# Side-chain changes in a minibinder for a STAS/SEC14 domain-containing protein

The target is a STAS/SEC14 domain-containing protein from Steroidobacteraceae.

Target sequence: MSESNQSQVAVNLTDSLIVARVRGCPTEAVLQKCQAEVLSLVRESGIRKVLYDALEMEPPPVSIPWAQRALDEQLIDVKLRRAIVVPNTKLAFLARLAFGDGDYRVFYEDKLAAMGWLAEENV

Starting binder: QDQESDVSVEEYIEELLRRIEDFIKEFSEFLKKIAEAGGSIEGIEEAIKLLKWFLKGVRQELKELKRRAQ

Predicted complex (target, then binder):
């Protein structure tokens, strides 16, 4: 993918998790870019834990969580664990629409709690 | 699953109503586009899936509202 300086998306790998930040009102192209970058890092690192920082995200129309669900339906051999950090209940609702019964948890403003949850070894 | 929110039951109800109103408006535009394209079977099937998906989300929110109101 040639570099596109979209300030809306920043995806980085840490030692133990992938951090994806989305700012502003996402379009379907922004979602596709974010997912592609996350999956690229999953392939390179084997890390499947993702912190989504949506604190500066504007709430998009329902077509956006619908599009995210469609992107996730294409994930055949990849299972992600997601912590989604949101500023309000509107974005929390949209995240729950996007991820449904998947492996995720929504956190209100609390990035440290989200990182802690992702770091836990499950029983 | 969500971490527990500090939002009151009343605020939760108002926000859910706003999301339903927004969806109705967006869904009406989606249906208009299907009609303008001749009402294809693929378009109609997608509209039904979108509606079912949204209603499932609302049902989940109503269960959470009921829990908070106990």
């Amino acid at each position: 993918m040639s570099e596109s300086n979209q300030s809306q998306v920043a995806v980085n790998l840490t030692d133990s998790l992938i951090v994806a930040r989305v700012r502003g009102c996402p379009t379907e192209a922004v979602l596709q870019k974010c997912q592609a970058e996350v999956l690229s890092l999953v392939r390179e690192s084997g890390i499947r834990k993702v912190l989504y920082d949506a604190l500066e995200m504007e709430p998009p129309p329902v077509s956006i969580p619908w599009a995210q669900r469609a992107l996730d339906e294409q994930l055949i051999d990849v299972k992600l664990r997601r912590a989604i950090v949101v500023p309000n209940t509107k974005l929390a609702f949209l995240a729950r629409l996007a991820f449904g019964d998947g492996d995720y948890r929504v956190f209100y403003e609390d990035k440290l709690a989200a990182m802690g949850w992702l770091a836990e070894e499950n029983v | 699953q969500d971490q527990e929110s500090d939002v009151s039951v009343e605020e939760y109800i108002e926000e859910l109503l706003r999301r339903i109103e927004d969806f109705i408006k967006e869904f009406s535009e989606f249906l208009k586009k299907i009609a303008e394209a001749g009402g294809s079977i693929e378009g109609i099937e997608e509209a039904i899936k979108l509606l079912k998906w949204f209603l499932k989300g609302v049902r989940q929110e109503l269960k959470e509202l009921k829990r908070r109101a106990q």

All structures and effects on binding described here come from computation, not measurement.

## F23Q

What happens when glutamine replaces F23 in the binder's first helix?

Prediction: The variant ranks far lower than the starting design, which remains the current lead. F23 rests against the target's V62, and with glutamine the binder cannot be placed reliably. A polar amide is probably a poor substitute for the ring in this nonpolar contact.

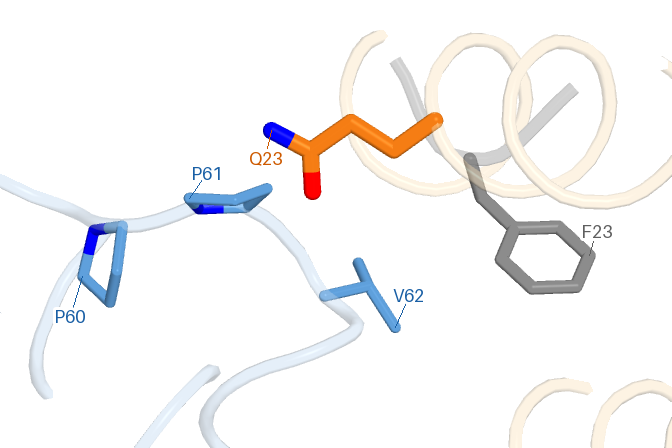
F23Q overlaid on the earlier pose near target P60, P61 and V62, with the old side chain gray, the new one orange and target residues blue. Dashes in these pictures mark polar contacts in a single prediction; the description keeps to bonds found in a majority of the models.

## F54I

How does isoleucine compare with F54 in the binder's second helix?

Prediction: The modelled interface deteriorates sharply, so F54 stays. Its ring lies against target F93 and L97, while the variant has no dependable pose. Since isoleucine is also hydrophobic, size and shape seem to matter here.

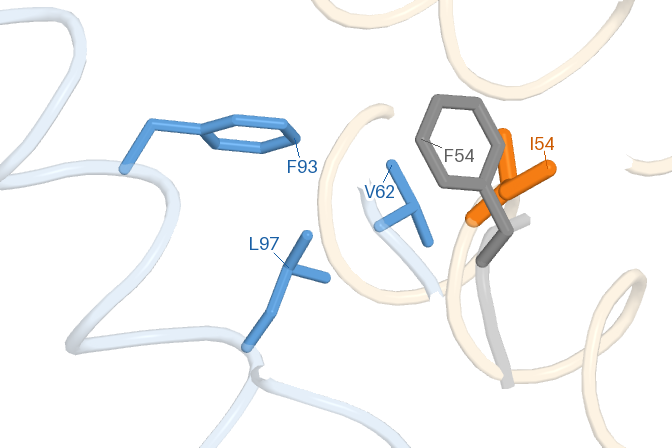
F54I overlaid on the earlier pose, with target V62, F93 and L97.

## E61D

What follows from shortening E61, in the binder's second helix, to aspartate?

Prediction: The design ranks much lower, and the change is dropped. E61 touches target F93 and forms a salt bridge with R96. Aspartate keeps the charge but may lack the reach, although its pose is too uncertain to confirm this.

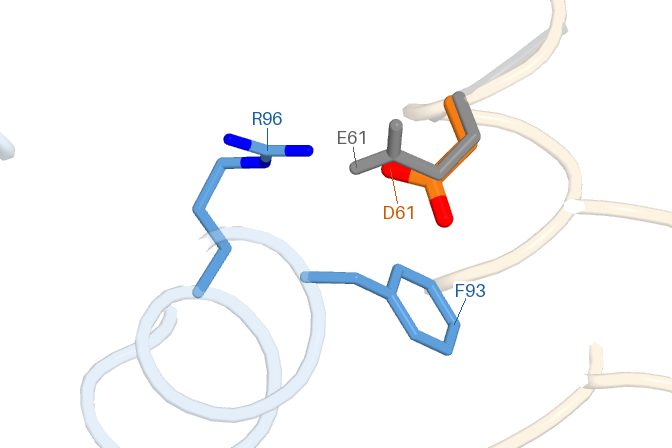
E61D overlaid on the earlier pose, with target F93 and R96.

## D6P

How does proline fare in place of D6 in the binder's N-terminal loop?

Prediction: This variant ranks higher and becomes the current lead. D6 has no lasting contact with the target, whereas P6 sits against target Y108. Proline rings pair well with aromatic side chains and restrict the backbone, and either property could help.

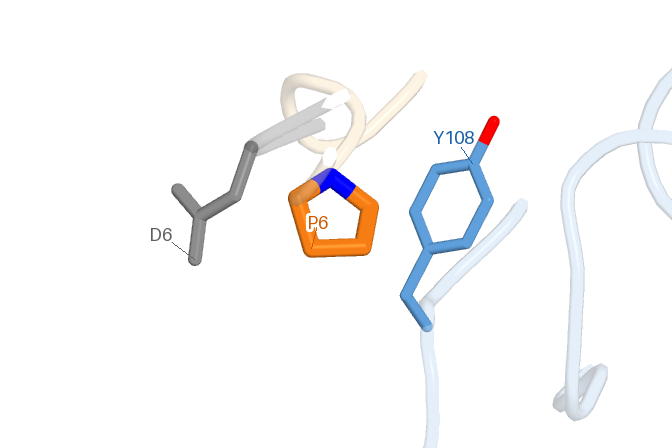
D6P beside target Y108.

## K49G

What does glycine do in place of K49 in the binder's second helix?

Prediction: The modelled interface deteriorates, and K49 is retained. The lysine lies along target W66, but glycine makes no consistent contact and the binder sits differently. Both lost packing and glycine's tendency to loosen helices may contribute.

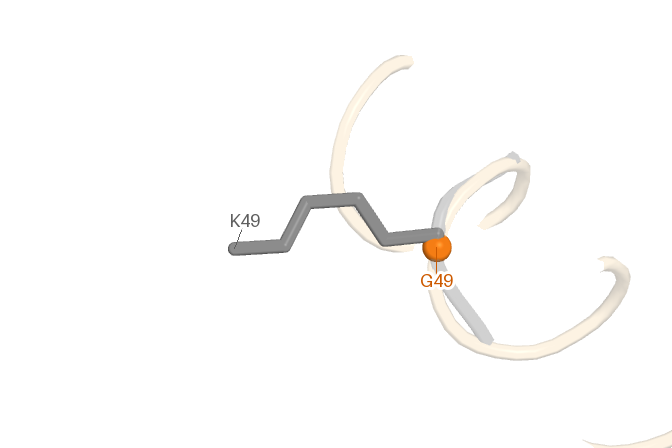
K49G with the old binder overlaid on the new pose and no target residue near enough to draw.

## E15D

Does shortening E15 in the binder's first helix matter?

Prediction: The ranking hardly moves, so E15 stays. Glutamate only grazes target T89 and K90, while aspartate touches T89 and hydrogen-bonds to it. Binder D22 meanwhile loses its salt bridge to target K90, perhaps cancelling the gain.

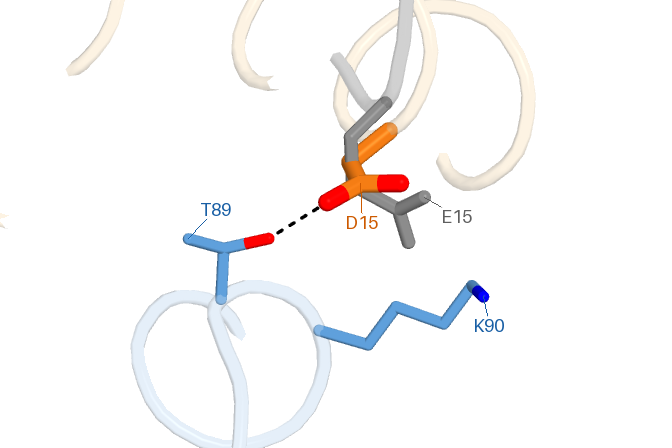
E15D with target T89 and K90.

## K49E

What comes of reversing the charge at binder position 49?

Prediction: The variant ranks lower and is set aside. The binder adopts another pose, in which E49 forms a salt bridge with target K90 instead of lying against W66. As with glycine, the decline accompanies a loss of W66 contact, suggesting that lysine helps hold the original arrangement.

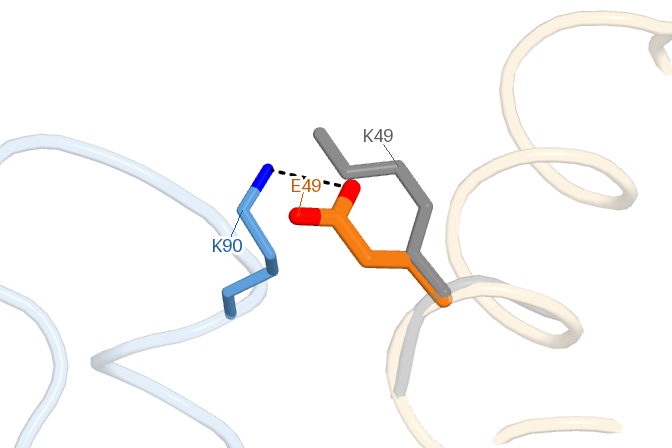
K49E and target K90, with the old binder overlaid on the new pose.

## E26Y

How does tyrosine perform in place of E26 in the binder's first helix?

Prediction: It ranks far lower, leaving the current lead in place. E26 touches target P61 and V62 and hydrogen-bonds to the V62 backbone. No trustworthy pose emerges with tyrosine, so contacts cannot explain the drop.

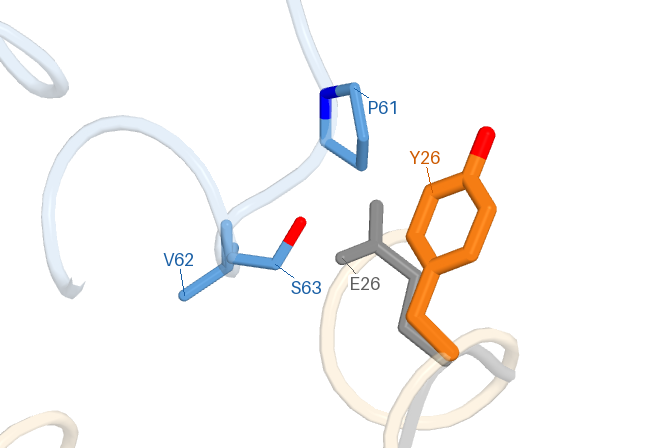
E26Y overlaid on the earlier pose, with target P61, V62 and S63.

## D2L

What if leucine replaces D2 in the binder's N-terminal loop?

Prediction: The modelled interface deteriorates, so D2 is kept. Aspartate touches target R96 and V106 and forms a salt bridge with R96. Leucine retains only the packing against R96, and binder S5 loses contact with target Y108. The cost may reflect a generally looser fit of the loop along the target's strand.

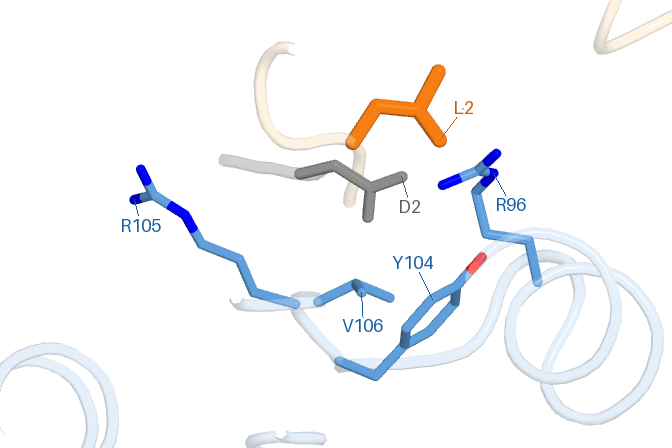
D2L with target R96, Y104, R105 and V106.

## E26F

What does phenylalanine do at binder position 26?

Prediction: The modelled interface improves greatly, making D6P+E26F the current lead. F26 gives up glutamate's contact with target P61 and its hydrogen bond to V62, and instead lies against V62, S63 and W66. Elsewhere, binder S5 hydrogen-bonds to target T89, and binder Y12 and E15 meet target F93 and K90, respectively. Binder D22 loses its salt bridge to target K90, and binder F54 leaves target F93.

A nonpolar side chain appears to suit this patch. Tyrosine differs only by a hydroxyl, which may be hard to accommodate here.

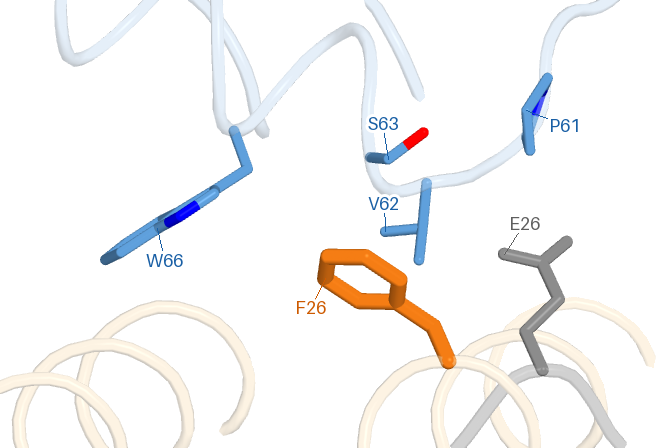
E26F with target P61, V62, S63 and W66.

## R18D

How does the design respond to a charge reversal at R18 in the binder's first helix?

Prediction: It ranks about level with the current lead, which keeps R18. Neither side chain engages the target consistently, which probably explains the indifference.

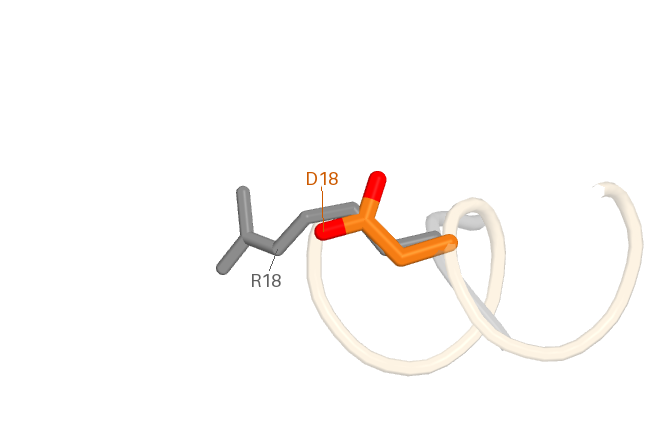
R18D, with no target residue near enough to draw.

## R19I

What happens when the neighboring binder residue, R19, becomes isoleucine?

Prediction: The variant ranks higher, and D6P+R19I+E26F is now the current lead. Arginine touches target K90 and F93, bringing its positive charge close to that of K90. Isoleucine keeps those contacts and also reaches target L94, so relief of repulsion and a better nonpolar fit are plausible causes.

Binder V7 also meets target T89, and binder D22 gains packing and a hydrogen bond to the backbone at target V62. Binder E15 and F26 lose touch with target K90 and V62, respectively.

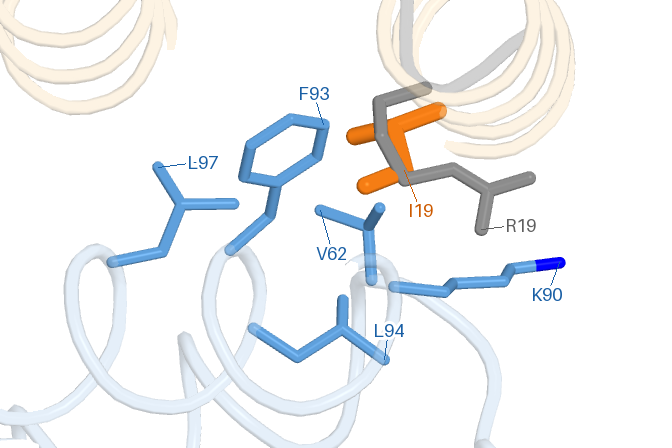
R19I with target K90, F93 and L94 among its neighbors.

## F54W

How does the larger ring system of tryptophan fare at binder position 54?

Prediction: The modelled interface deteriorates severely, and F54 remains. In the current lead it touches target V62 and L97, while tryptophan keeps only V62. The binder shifts, gaining first-helix contacts with target T89 and K90, but its Q3 parts from target Y108 and its S5 loses the hydrogen bond to T89. Together with F54I, this suggests a space closely matched to phenylalanine.

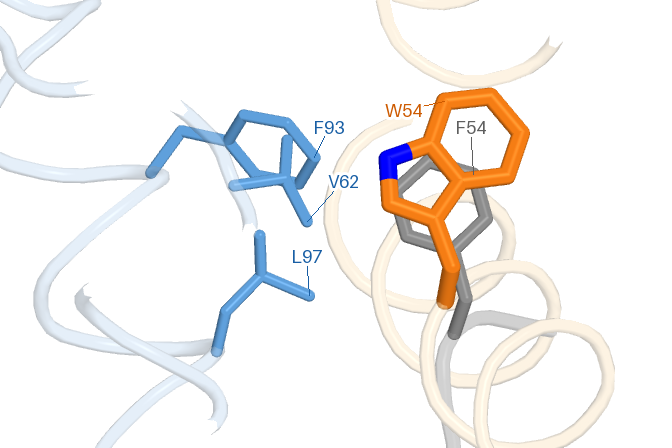
F54W with target V62, F93 and L97.

## W53E

What results when glutamate replaces W53 in the binder's second helix?

Prediction: The design ranks far lower and is not carried forward. W53 spans target V62, P65, W66, R69 and L97 and hydrogen-bonds to the L97 backbone. Glutamate reaches only W66 and R69, forming a salt bridge with the latter, and contacts rearrange around target T89, K90 and F93. The new charge pair apparently cannot replace the broad indole surface and its hydrogen bond.

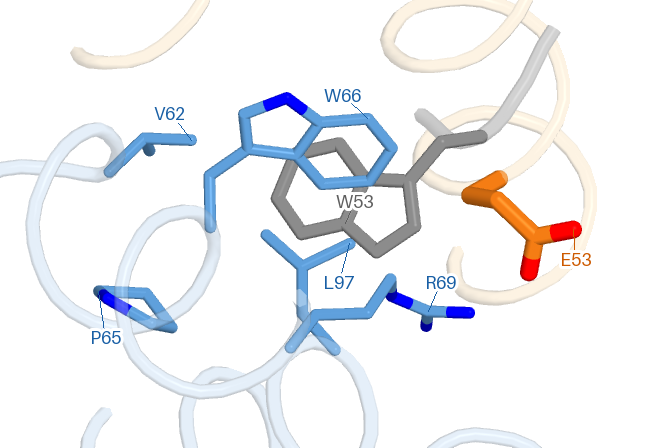
W53E with target V62, P65, W66, R69 and L97.

## F26I

How does isoleucine compare with the binder's F26?

Prediction: The two rank about equally, and F26 is retained. Phenylalanine touches target S63 and W66, whereas isoleucine touches only S63, and binder E46 also loses W66. Nonpolar character may therefore count for more here than an aromatic ring.

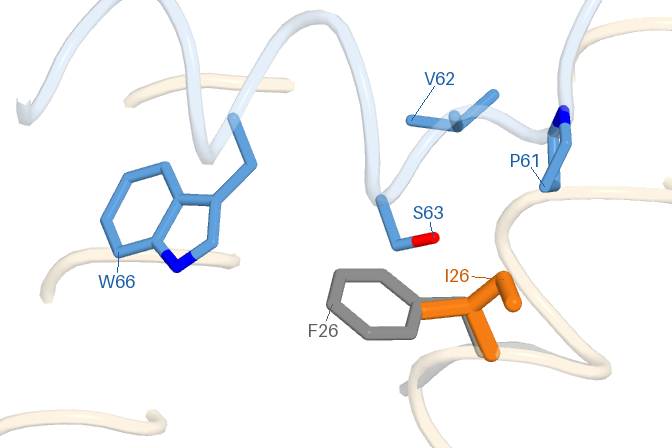
F26I with target P61, V62, S63 and W66.

## I19V

What is the effect of trimming the binder's I19 to valine?

Prediction: The modelled interface holds steady, and I19 stays. Valine keeps target K90 and F93 but misses L94. Binder F26 regains target V62, while binder V7 and E15 lose target T89 and F93, respectively. This suggests that avoiding a positive charge beside K90 matters more than reaching L94.

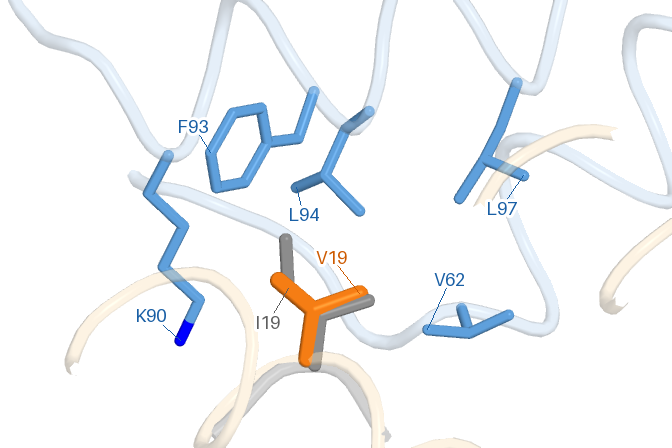
I19V with target K90, F93 and L94 among its neighbors.

## F30Y

Does adding a hydroxyl to F30 in the binder's first helix make a difference?

Prediction: The ranking is essentially unchanged, so F30 is kept. Both rings merely brush target W66, probably leaving the hydroxyl little to influence. Binder V7 and E46 lose their respective contacts with target T89 and W66 at no evident cost.

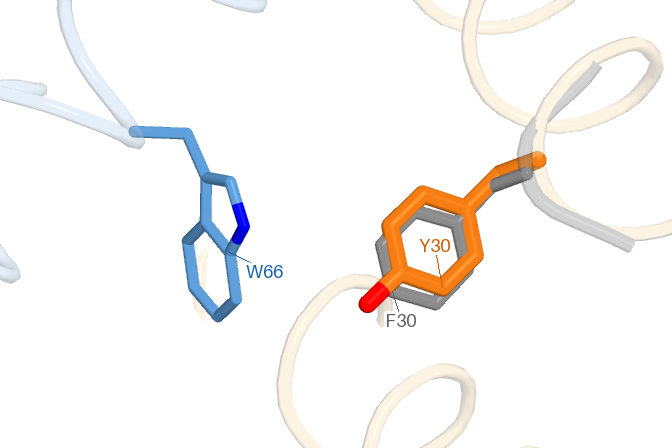
F30Y near target W66.

## D2Y

What does tyrosine do at binder position 2?

Prediction: The variant roughly ties with the current lead, which keeps D2. Tyrosine gives up the salt bridge to target R96 and the contacts with V106, but still touches R105 and adds F107 and W117. Binder Q3 loses its hold on target V106 and F107, and binder E46 leaves target W66. The new aromatic packing may supply compensation that leucine does not.

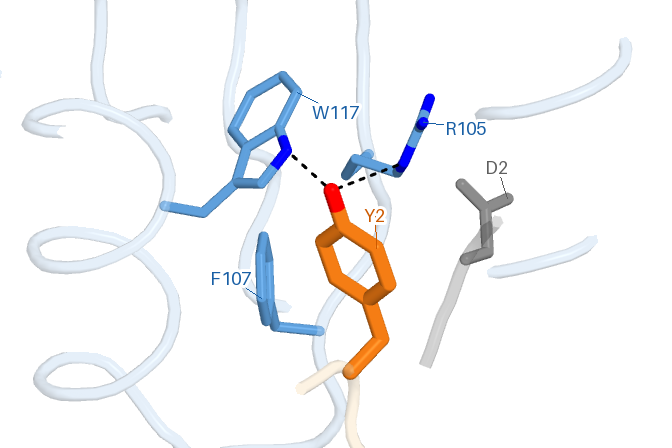
D2Y and target R105, F107 and W117, with the old binder overlaid on the new pose.

## S5D

How does aspartate fare in place of S5 in the binder's N-terminal loop?

Prediction: It ranks about the same, and S5 stays. Serine hydrogen-bonds to target T89 and touches Y108. Aspartate touches and hydrogen-bonds to both, and binder E15 also meets T89. These added contacts bring no clear benefit, possibly because partly burying a charge offsets them.

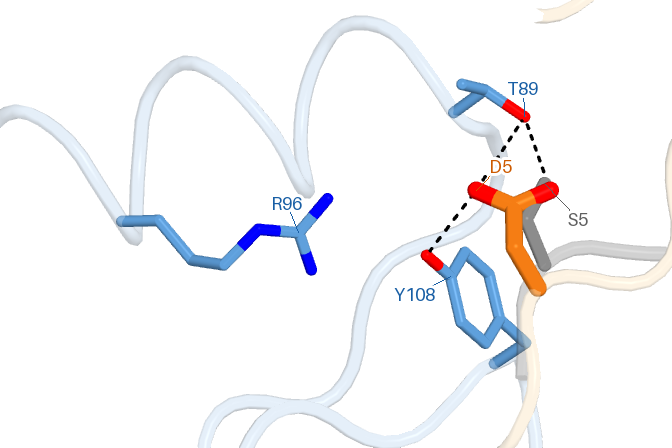
S5D with target T89, R96 and Y108.

## D6P+R19I+E26F

The best design overall carries D6P+R19I+E26F. It ranks far higher than the start, and its interface is predicted with confidence.

Final binder: QDQESPVSVEEYIEELLRIIEDFIKFFSEFLKKIAEAGGSIEGIEEAIKLLKWFLKGVRQELKELKRRAQ

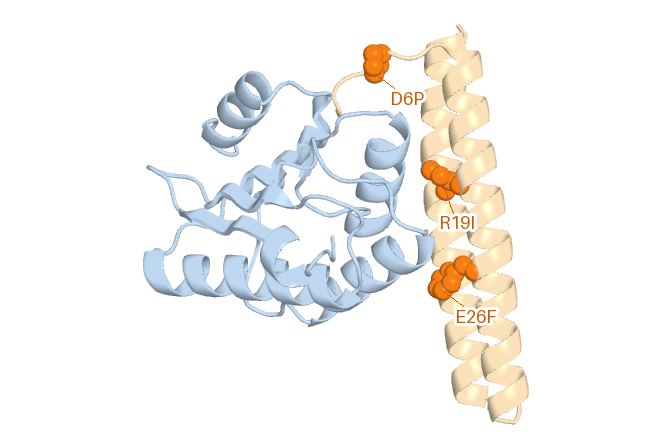
The final complex, with the target pale blue, the binder pale orange and side chains that differ from the start as orange spheres.

The predictions favor a binder that covers target V62, W66, F93 and L97 with well-fitted nonpolar side chains. On the binder, that means keeping F23, W53 and F54, with phenylalanine or isoleucine at 26 and isoleucine or valine at 19. Around this core, they favor binder K49 against target W66 and the full reach of binder E61 toward target R96. Along the target's strand, they favor binder P6 against target Y108, and aspartate or tyrosine over leucine at binder position 2.

The predictions disfavor glutamine at binder position 23, glutamate at 53, isoleucine or tryptophan at 54, tyrosine at 26, aspartate at 61, glycine or glutamate at 49, and arginine at 19 beside target K90. Binder positions 5, 15, 18 and 30 tolerate the changes tried, and an added hydrogen bond or salt bridge does not by itself ensure stronger predicted binding.